User: The target is a phasin domain-containing protein from unclassified Smithella: MDQKKIVRQMIEFNKMAFDNTFRVMAILQDQSENFFSRFLERATWLPDDGKNAVNEWLGNYKKGREYFKDYIDQNYKKATDYFINHQTQEKEKSKK
The starting design is a 94-residue minibinder: SSSSSSSSRRIQVIAFRIYKKEVGGILEMMNEIIAFLEFVLDILKAKSDDDDDDDDDDDIEEELEEVEDILEKYETFSEQMDRNVEKQEKFLGL

The predicted pose of the binder on its target:
Amino acid sequence: MDQKKIVRQMIEFNKMAFDNTFRVMAILQDQSENFFSRFLERATWLPDDGKNAVNEWLGNYKKGREYFKDYIDQNYKKATDYFINHQTQEKEKSKK
Amino acid sequence: SSSSSSSSRRIQVIAFRIYKKEVGGILEMMNEIIAFLEFVLDILKAKSDDDDDDDDDDDIEEELEEVEDILEKYETFSEQMDRNVEKQEKFLGL
């Protein structure tokens, strides 16, 4: 196994590890959001403006989470494309 | 012990630093939600201490248990991520 294969395997492993970690975080945050929804419904002492601010903050948080995931996914795609192209060129040179 | 081994280690270190930065981003995003959950927990504890004998006590206790359970899951997850990063750092000699 040469260095090029090691690099590709490490990129794929890091991508898998990130995806799994992000998924667990997303599950926990979905549980938190479900709890906040029920809590705000019962919080009659909170004015509607306060409840709306919390819901807006949660919405913005989810968008930021999805932006982060997309940014990381694009970086892994760029890294994979770069190393595939580099590996392909070196493979063709060594076919002799 | 060869230059091939040194190049492989250098690539491993680069890949790890990228992963560590990604984990840091995940943990940072979680901190905001954790802080709000802790704020809500304080509110619920205060209400539990002040409440008389009415039916709202059962609902408050259920919410307390749920918040504490969610916070424990965050703590466990954060500790596992920190341990995983630390193990890999030690393996790479960083």
Where do they meet?

Advisor: Along a mostly helical, hydrophobic surface. Binder helix 1 runs past target F18, M25, Y61, W57 and F39, while helix 2 covers target T21, L28 and F35 and forms salt bridges with R38 and R42. All structures and outcomes here are computed predictions, with nothing measured at the bench. Each variant is built on and compared with the best design so far, the template.

User: Evaluate E32->L + E66->V: better binder, worse binder, or equivalent?

Advisor: Worse binder, as predicted. In helix 1, L32 rests against target Y61, which the glutamate only grazes. In helix 2, V66 still meets target F35 but cannot keep the salt bridge to R38. Either swap could be responsible, and neither is kept.

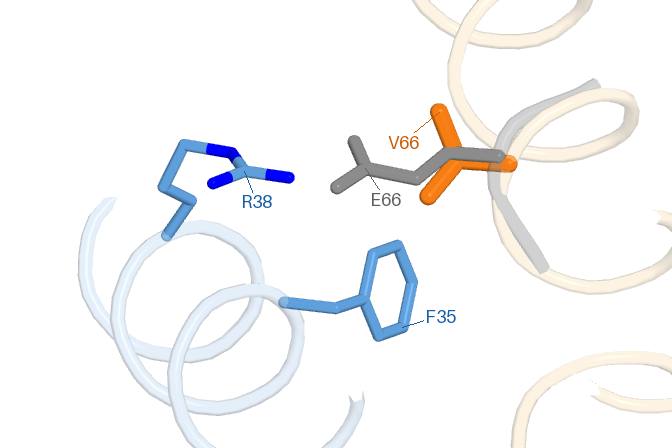
E66->V beside target F35 and R38, with the old side chain gray, the new one orange and target residues blue. Each close-up shows one of several predicted models, with close polar atoms joined by dashes; the description keeps to bonds found in a majority of the models.

User: Does I11->G + E63->R leave binding better or worse?

Advisor: Worse, by prediction. Glycine removes the helix 1 side chain that lies against target Q3 and V7. In helix 2, R63 gives up a salt bridge to target R42 and brings positive charge near target R38. Lost packing and repulsion are both plausible causes.

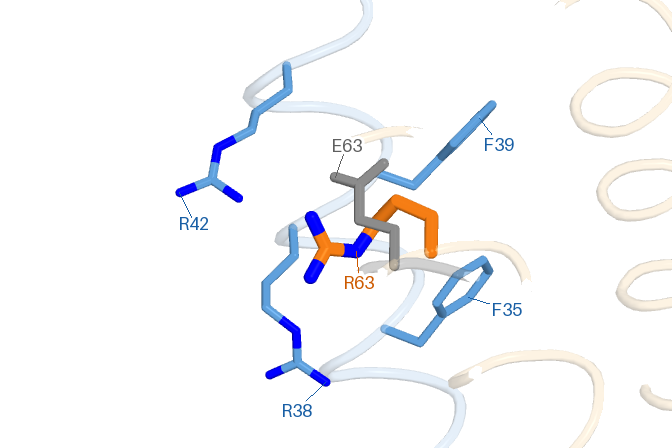
E63->R with target F35, R38, F39 and R42.

User: How does M30->L + M81->P look for binding?

Advisor: Unremarkable, with predicted binding about unchanged, so the template stays. Binder L30 covers target M25 as methionine does. P81 loses contact with target T21, but binder N84 and Q88 now reach target N14 and M10, which may compensate.

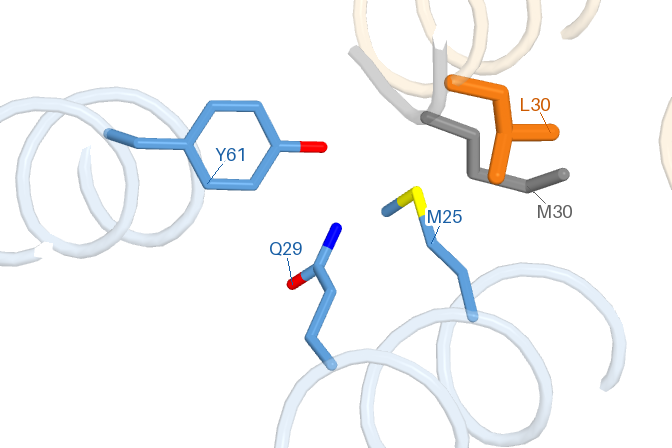
M30->L with target M25, Q29 and Y61.

User: If the template acquires I26->V + M30->R, which way does binding move?

Advisor: Downward, most likely, in the prediction. The shorter binder V26 keeps target F18, T21 and M25 but no longer reaches F22. Binder R30 leaves target M25 and puts a charge in hydrophobic surroundings. Both swaps appear to thin the packing midway along helix 1.

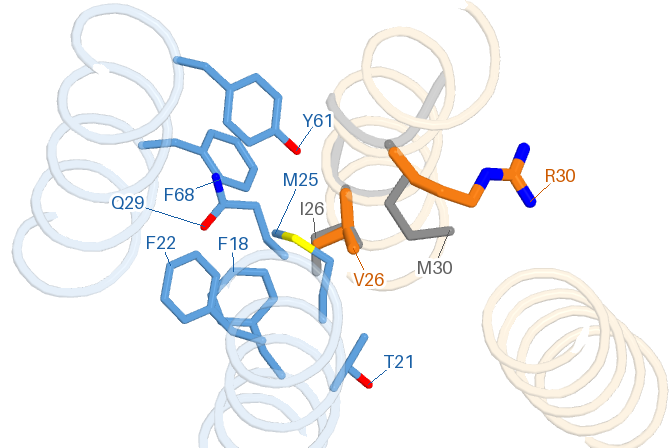
I26->V + M30->R with target F18, T21, F22, M25 and Y61.

User: Is E22->T + E32->R a better, worse or equivalent binder?

Advisor: A worse one, in the prediction. Binder T22 stays against target F18 and I72 but loses glutamate's hydrogen bond to Y76, while binder R32 lies against target W57. With two swaps at once, these contacts leave the cause open.

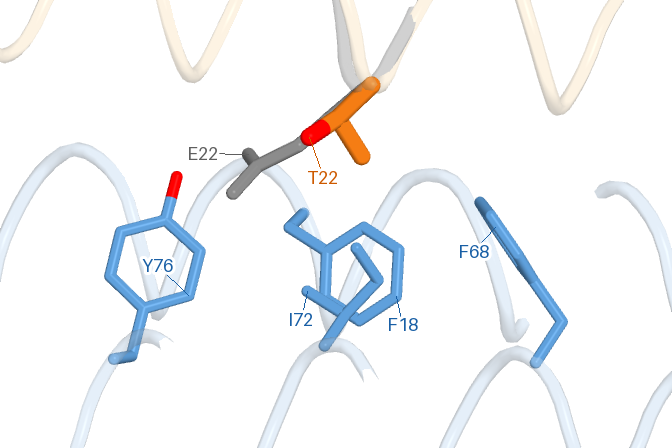
E22->T with target F18, F68, I72 and Y76.

User: Tell me whether E63->R + F77->D binds better or worse than the template.

Advisor: Far worse, by prediction. No reliable binding arrangement emerges, so only the old contacts offer clues. Binder F77 sits among target T21, V24, M25 and L28, a largely nonpolar patch where burying aspartate should be costly. Binder position 63 also loses the negative charge that pairs with target R42.

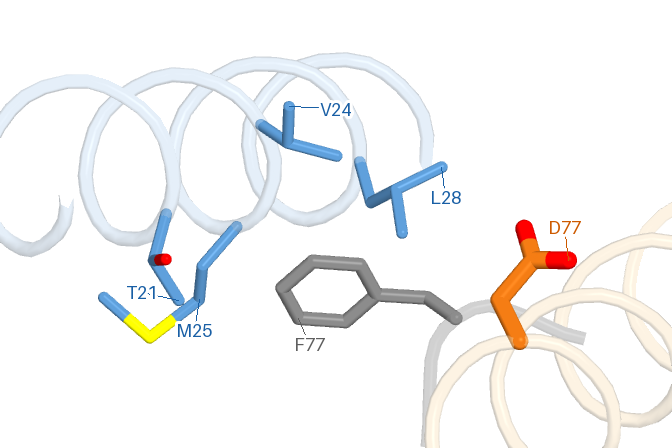
F77->D laid onto the template's pose, with target T21, V24, M25 and L28.

User: How does E32->P + D59->E look?

Advisor: Promising: predicted binding improves, and this variant becomes the template. Binder P32 only brushes target W57, and E59, in helix 2, stays against target R42 without aspartate's salt bridge. These contacts do not explain the gain. Proline can bend a helix, which might alter how helix 1 fits.

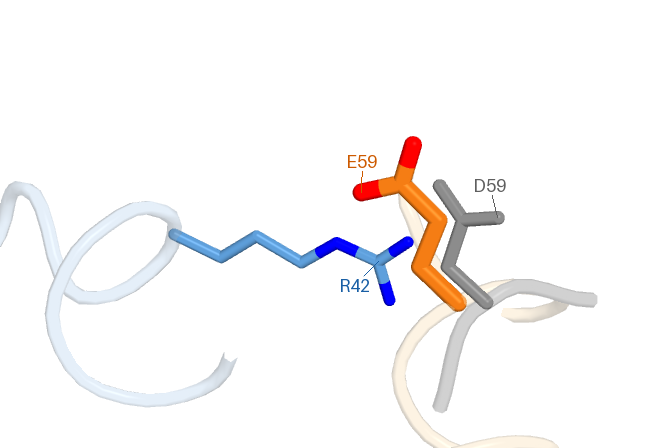
D59->E with target R42.

User: Which direction would binding take with M29->L + V67->L?

Advisor: Probably nowhere; it is expected to stay flat. Binder L29 retains target M25, R65 and F68, with less packing against Y61, and binder L67 meets target F35 as valine does. Both sites seem to accept a similar hydrophobic side chain. The template stands.

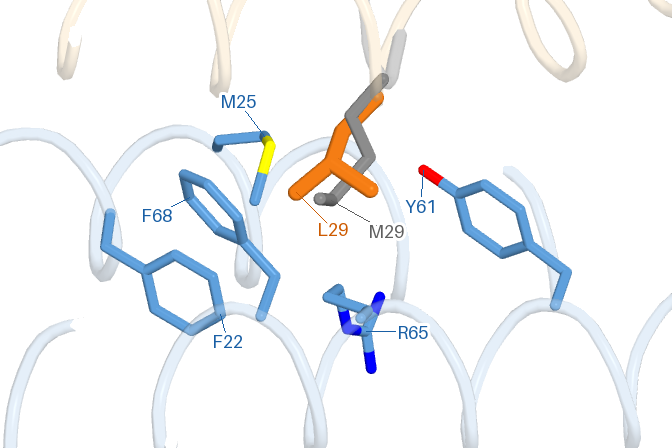
M29->L with target F22, M25, Y61, R65 and F68.

User: Evaluate I70->T + Y74->V.

Advisor: A far worse binder, as modelled. In helix 2, Y74 lies against target L28 and Q29 and hydrogen-bonds to Q29, S32 and the L28 backbone. Valine has neither the reach nor the hydroxyl for that. Binder T70 also trades isoleucine's contacts with target Q31 and F35 for S32, so the pair probably dismantles a central anchor.

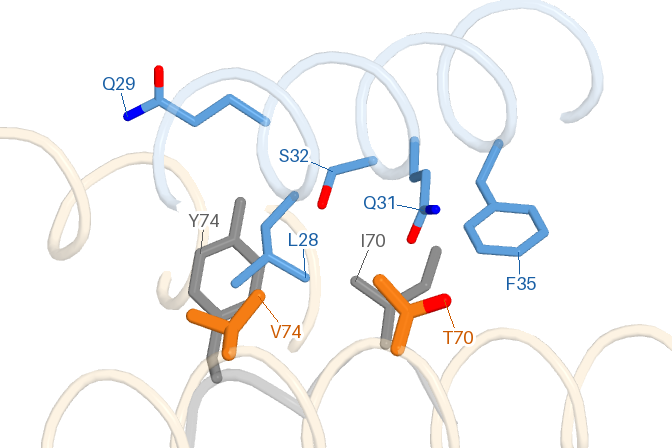
I70->T + Y74->V with target L28, Q29, Q31, S32 and F35.

User: Is binding better or worse with E59->D + E63->M?

Advisor: Neither; predicted binding looks about equal. Binder M63 loses the salt bridge to target R42 but lies along F35, F39 and R42, while binder D59 regains its own bridge to that arginine. The changes may offset each other, and the template keeps both glutamates.

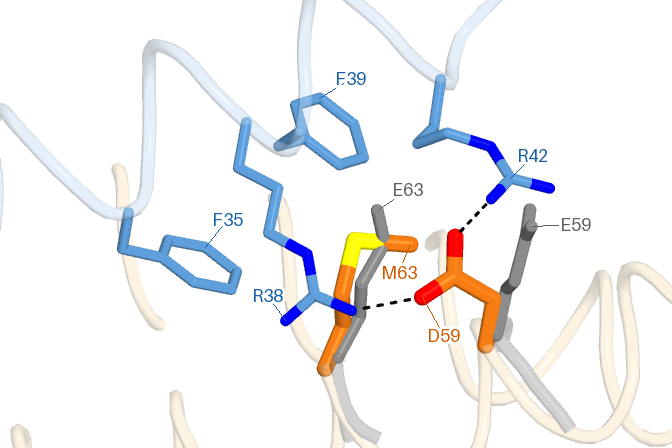
E59->D + E63->M with target F35, R38, F39 and R42.

User: What is the outlook for Y19->F + E22->S?

Advisor: Promising: computed binding improves, and both swaps join the template. Binder F19 loses tyrosine's hydrogen bond to target T21 but touches F18 as well as A17. Binder S22 keeps target F18 and I72 while letting go of Y76. Further along helix 1, R10 and I11 gain contact with target F83. A less polar ring and a smaller neighbour may let the helix settle better, though neither swap can be credited alone.

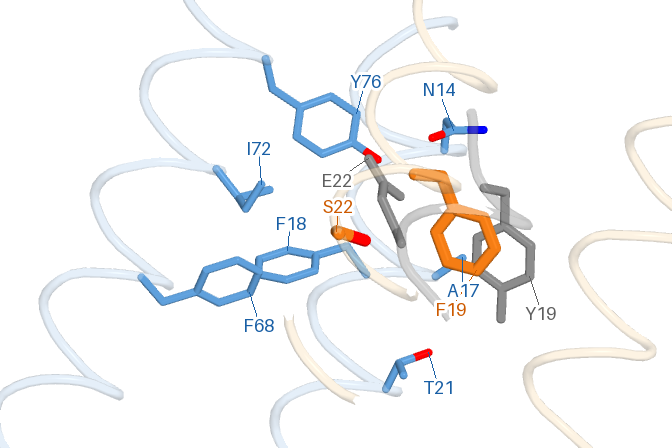
Y19->F + E22->S with target A17, F18, T21, I72 and Y76.

User: Suppose the template gains I34->V + E63->L. Where does binding go?

Advisor: Probably nowhere; the prediction is level, and neither swap is kept. Binder position 34 has no lasting target contact either way. L63 replaces the salt bridge with packing along target R38 and R42 while keeping F35, apparently an even trade.

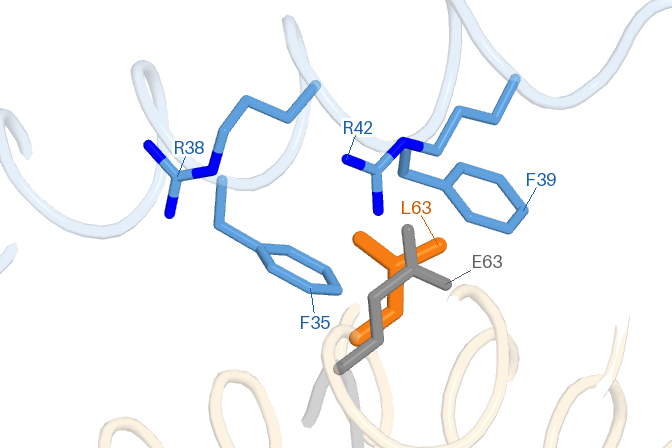
E63->L with target F35, R38, F39 and R42.

User: Evaluate S8->W + M29->L: better, worse, or equivalent?

Advisor: Equivalent, by prediction, so the template holds. Binder S8 only grazes target M10, whereas W8 spreads over target Q3, K4, V7, F83, H86 and Q87. Binder L29 keeps methionine's packing partners. However, binder R10 loses target F83, and binder I11 loses target M10 and I11, so the large ring may simply displace useful contacts.

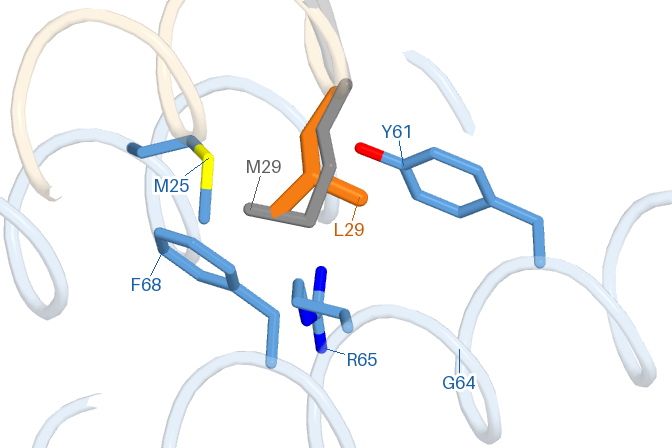
M29->L with target M25, Y61, G64, R65 and F68.

User: Tell me whether E63->Q + E66->H leaves the design binding the target better or worse than the template.

Advisor: Neither; modelled binding is about the same. Both new side chains still touch target F35, but the salt bridges to R42 and R38 disappear. Binder E59 picks up a bridge to target R42, which may soften the loss. The template is unchanged.

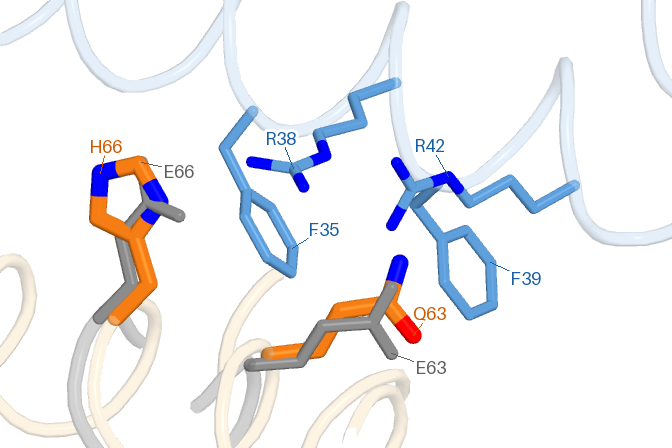
E63->Q + E66->H with target F35, R38, F39 and R42.

User: How does M30->L + P32->E look for binding?

Advisor: Poor; predicted binding deteriorates. Binder L30 keeps target M25. P32 rests against target W57 in this template, whereas glutamate only skims W57 and Y61. Since M30->L also appears in a neutral variant, losing the proline is the likelier cause.

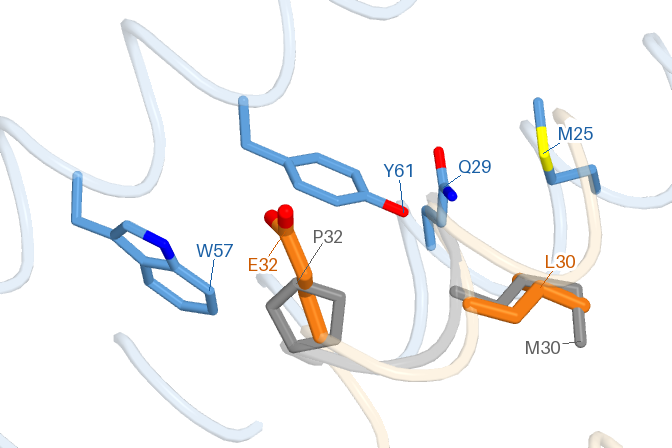
M30->L + P32->E with target M25, Q29, W57 and Y61.

User: Which way would K47->E + E66->Q move binding?

Advisor: It is expected to stay flat, so neither swap is carried forward. Binder K47 just brushes target W45, while E47 forms a salt bridge with target R42. Binder Q66 keeps target F35 and turns the R38 salt bridge into a hydrogen bond. One charge pair seems to stand in for another.

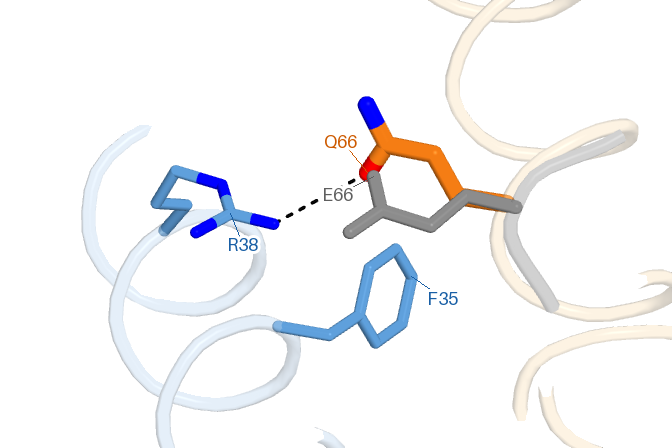
E66->Q with target F35 and R38.

User: Is R10->I + S22->F better, worse, or equivalent?

Advisor: A far worse binder, as predicted. Binder I10 loses arginine's contact with target F83. Binder F22 adds target Y76 to F18 and I72, yet binder I11 and I14 lose contacts. The bulky ring may prop helix 1 away, the missing arginine may loosen it, or both.

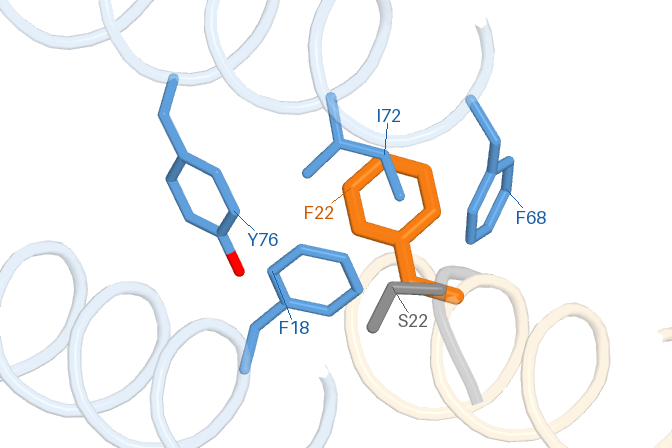
S22->F with target F18, F68, I72 and Y76.

User: Tell me whether S7->G + M29->L leaves binding better or worse.

Advisor: Neither; expected binding is about equal, and the template stays. Binder S7 hardly reaches target Q87, so glycine gives up little. Binder L29 keeps target M25, R65 and F68 and adds Y61, with no evident benefit.

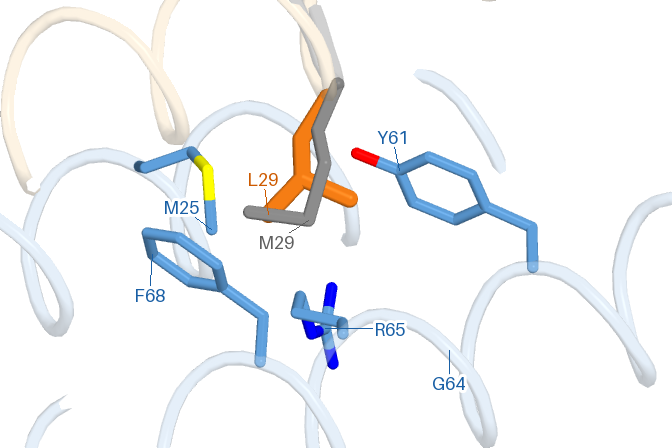
M29->L beside target M25, Y61, G64, R65 and F68.

User: Which design comes out best overall?

Advisor: The one carrying Y19->F + E22->S + E32->P + D59->E, which is predicted to bind better than the start, with a confidently modelled interface.
Its sequence is: SSSSSSSSRRIQVIAFRIFKKSVGGILEMMNPIIAFLEFVLDILKAKSDDDDDDDDDDEIEEELEEVEDILEKYETFSEQMDRNVEKQEKFLGL

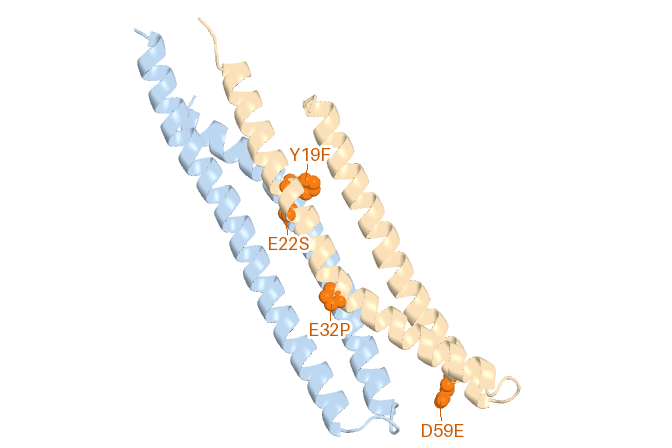
The whole final complex, with the target pale blue, the binder pale orange and side chains that differ from the start as orange spheres.

User: What does this target want from a binder?

Advisor: The predictions favor a long hydrophobic face built from two helices, although the paired swaps make each position's role an inference. On binder helix 1, that means F19 and a small S22 around target F18, isoleucine at 26, methionine or leucine at 29 and 30 against target M25, and proline at 32 beside target W57. On helix 2, they favor I70 against target F35, Y74 for both its ring and its hydrogen bonds, and F77 on the patch around target V24 and L28.

Binder positions 59, 63 and 66 are more forgiving: 63 accepts methionine, leucine or glutamine, and 66 accepts histidine or glutamine, with an acidic residue remaining nearby in each case. Extra contacts, such as those of tryptophan at binder position 8, need not improve predicted binding. The predictions disfavor variants with arginine at binder positions 30 or 63, aspartate at 77 or a bulky ring at 22, and those that trim binder R10, I11, I26, I70 or Y74.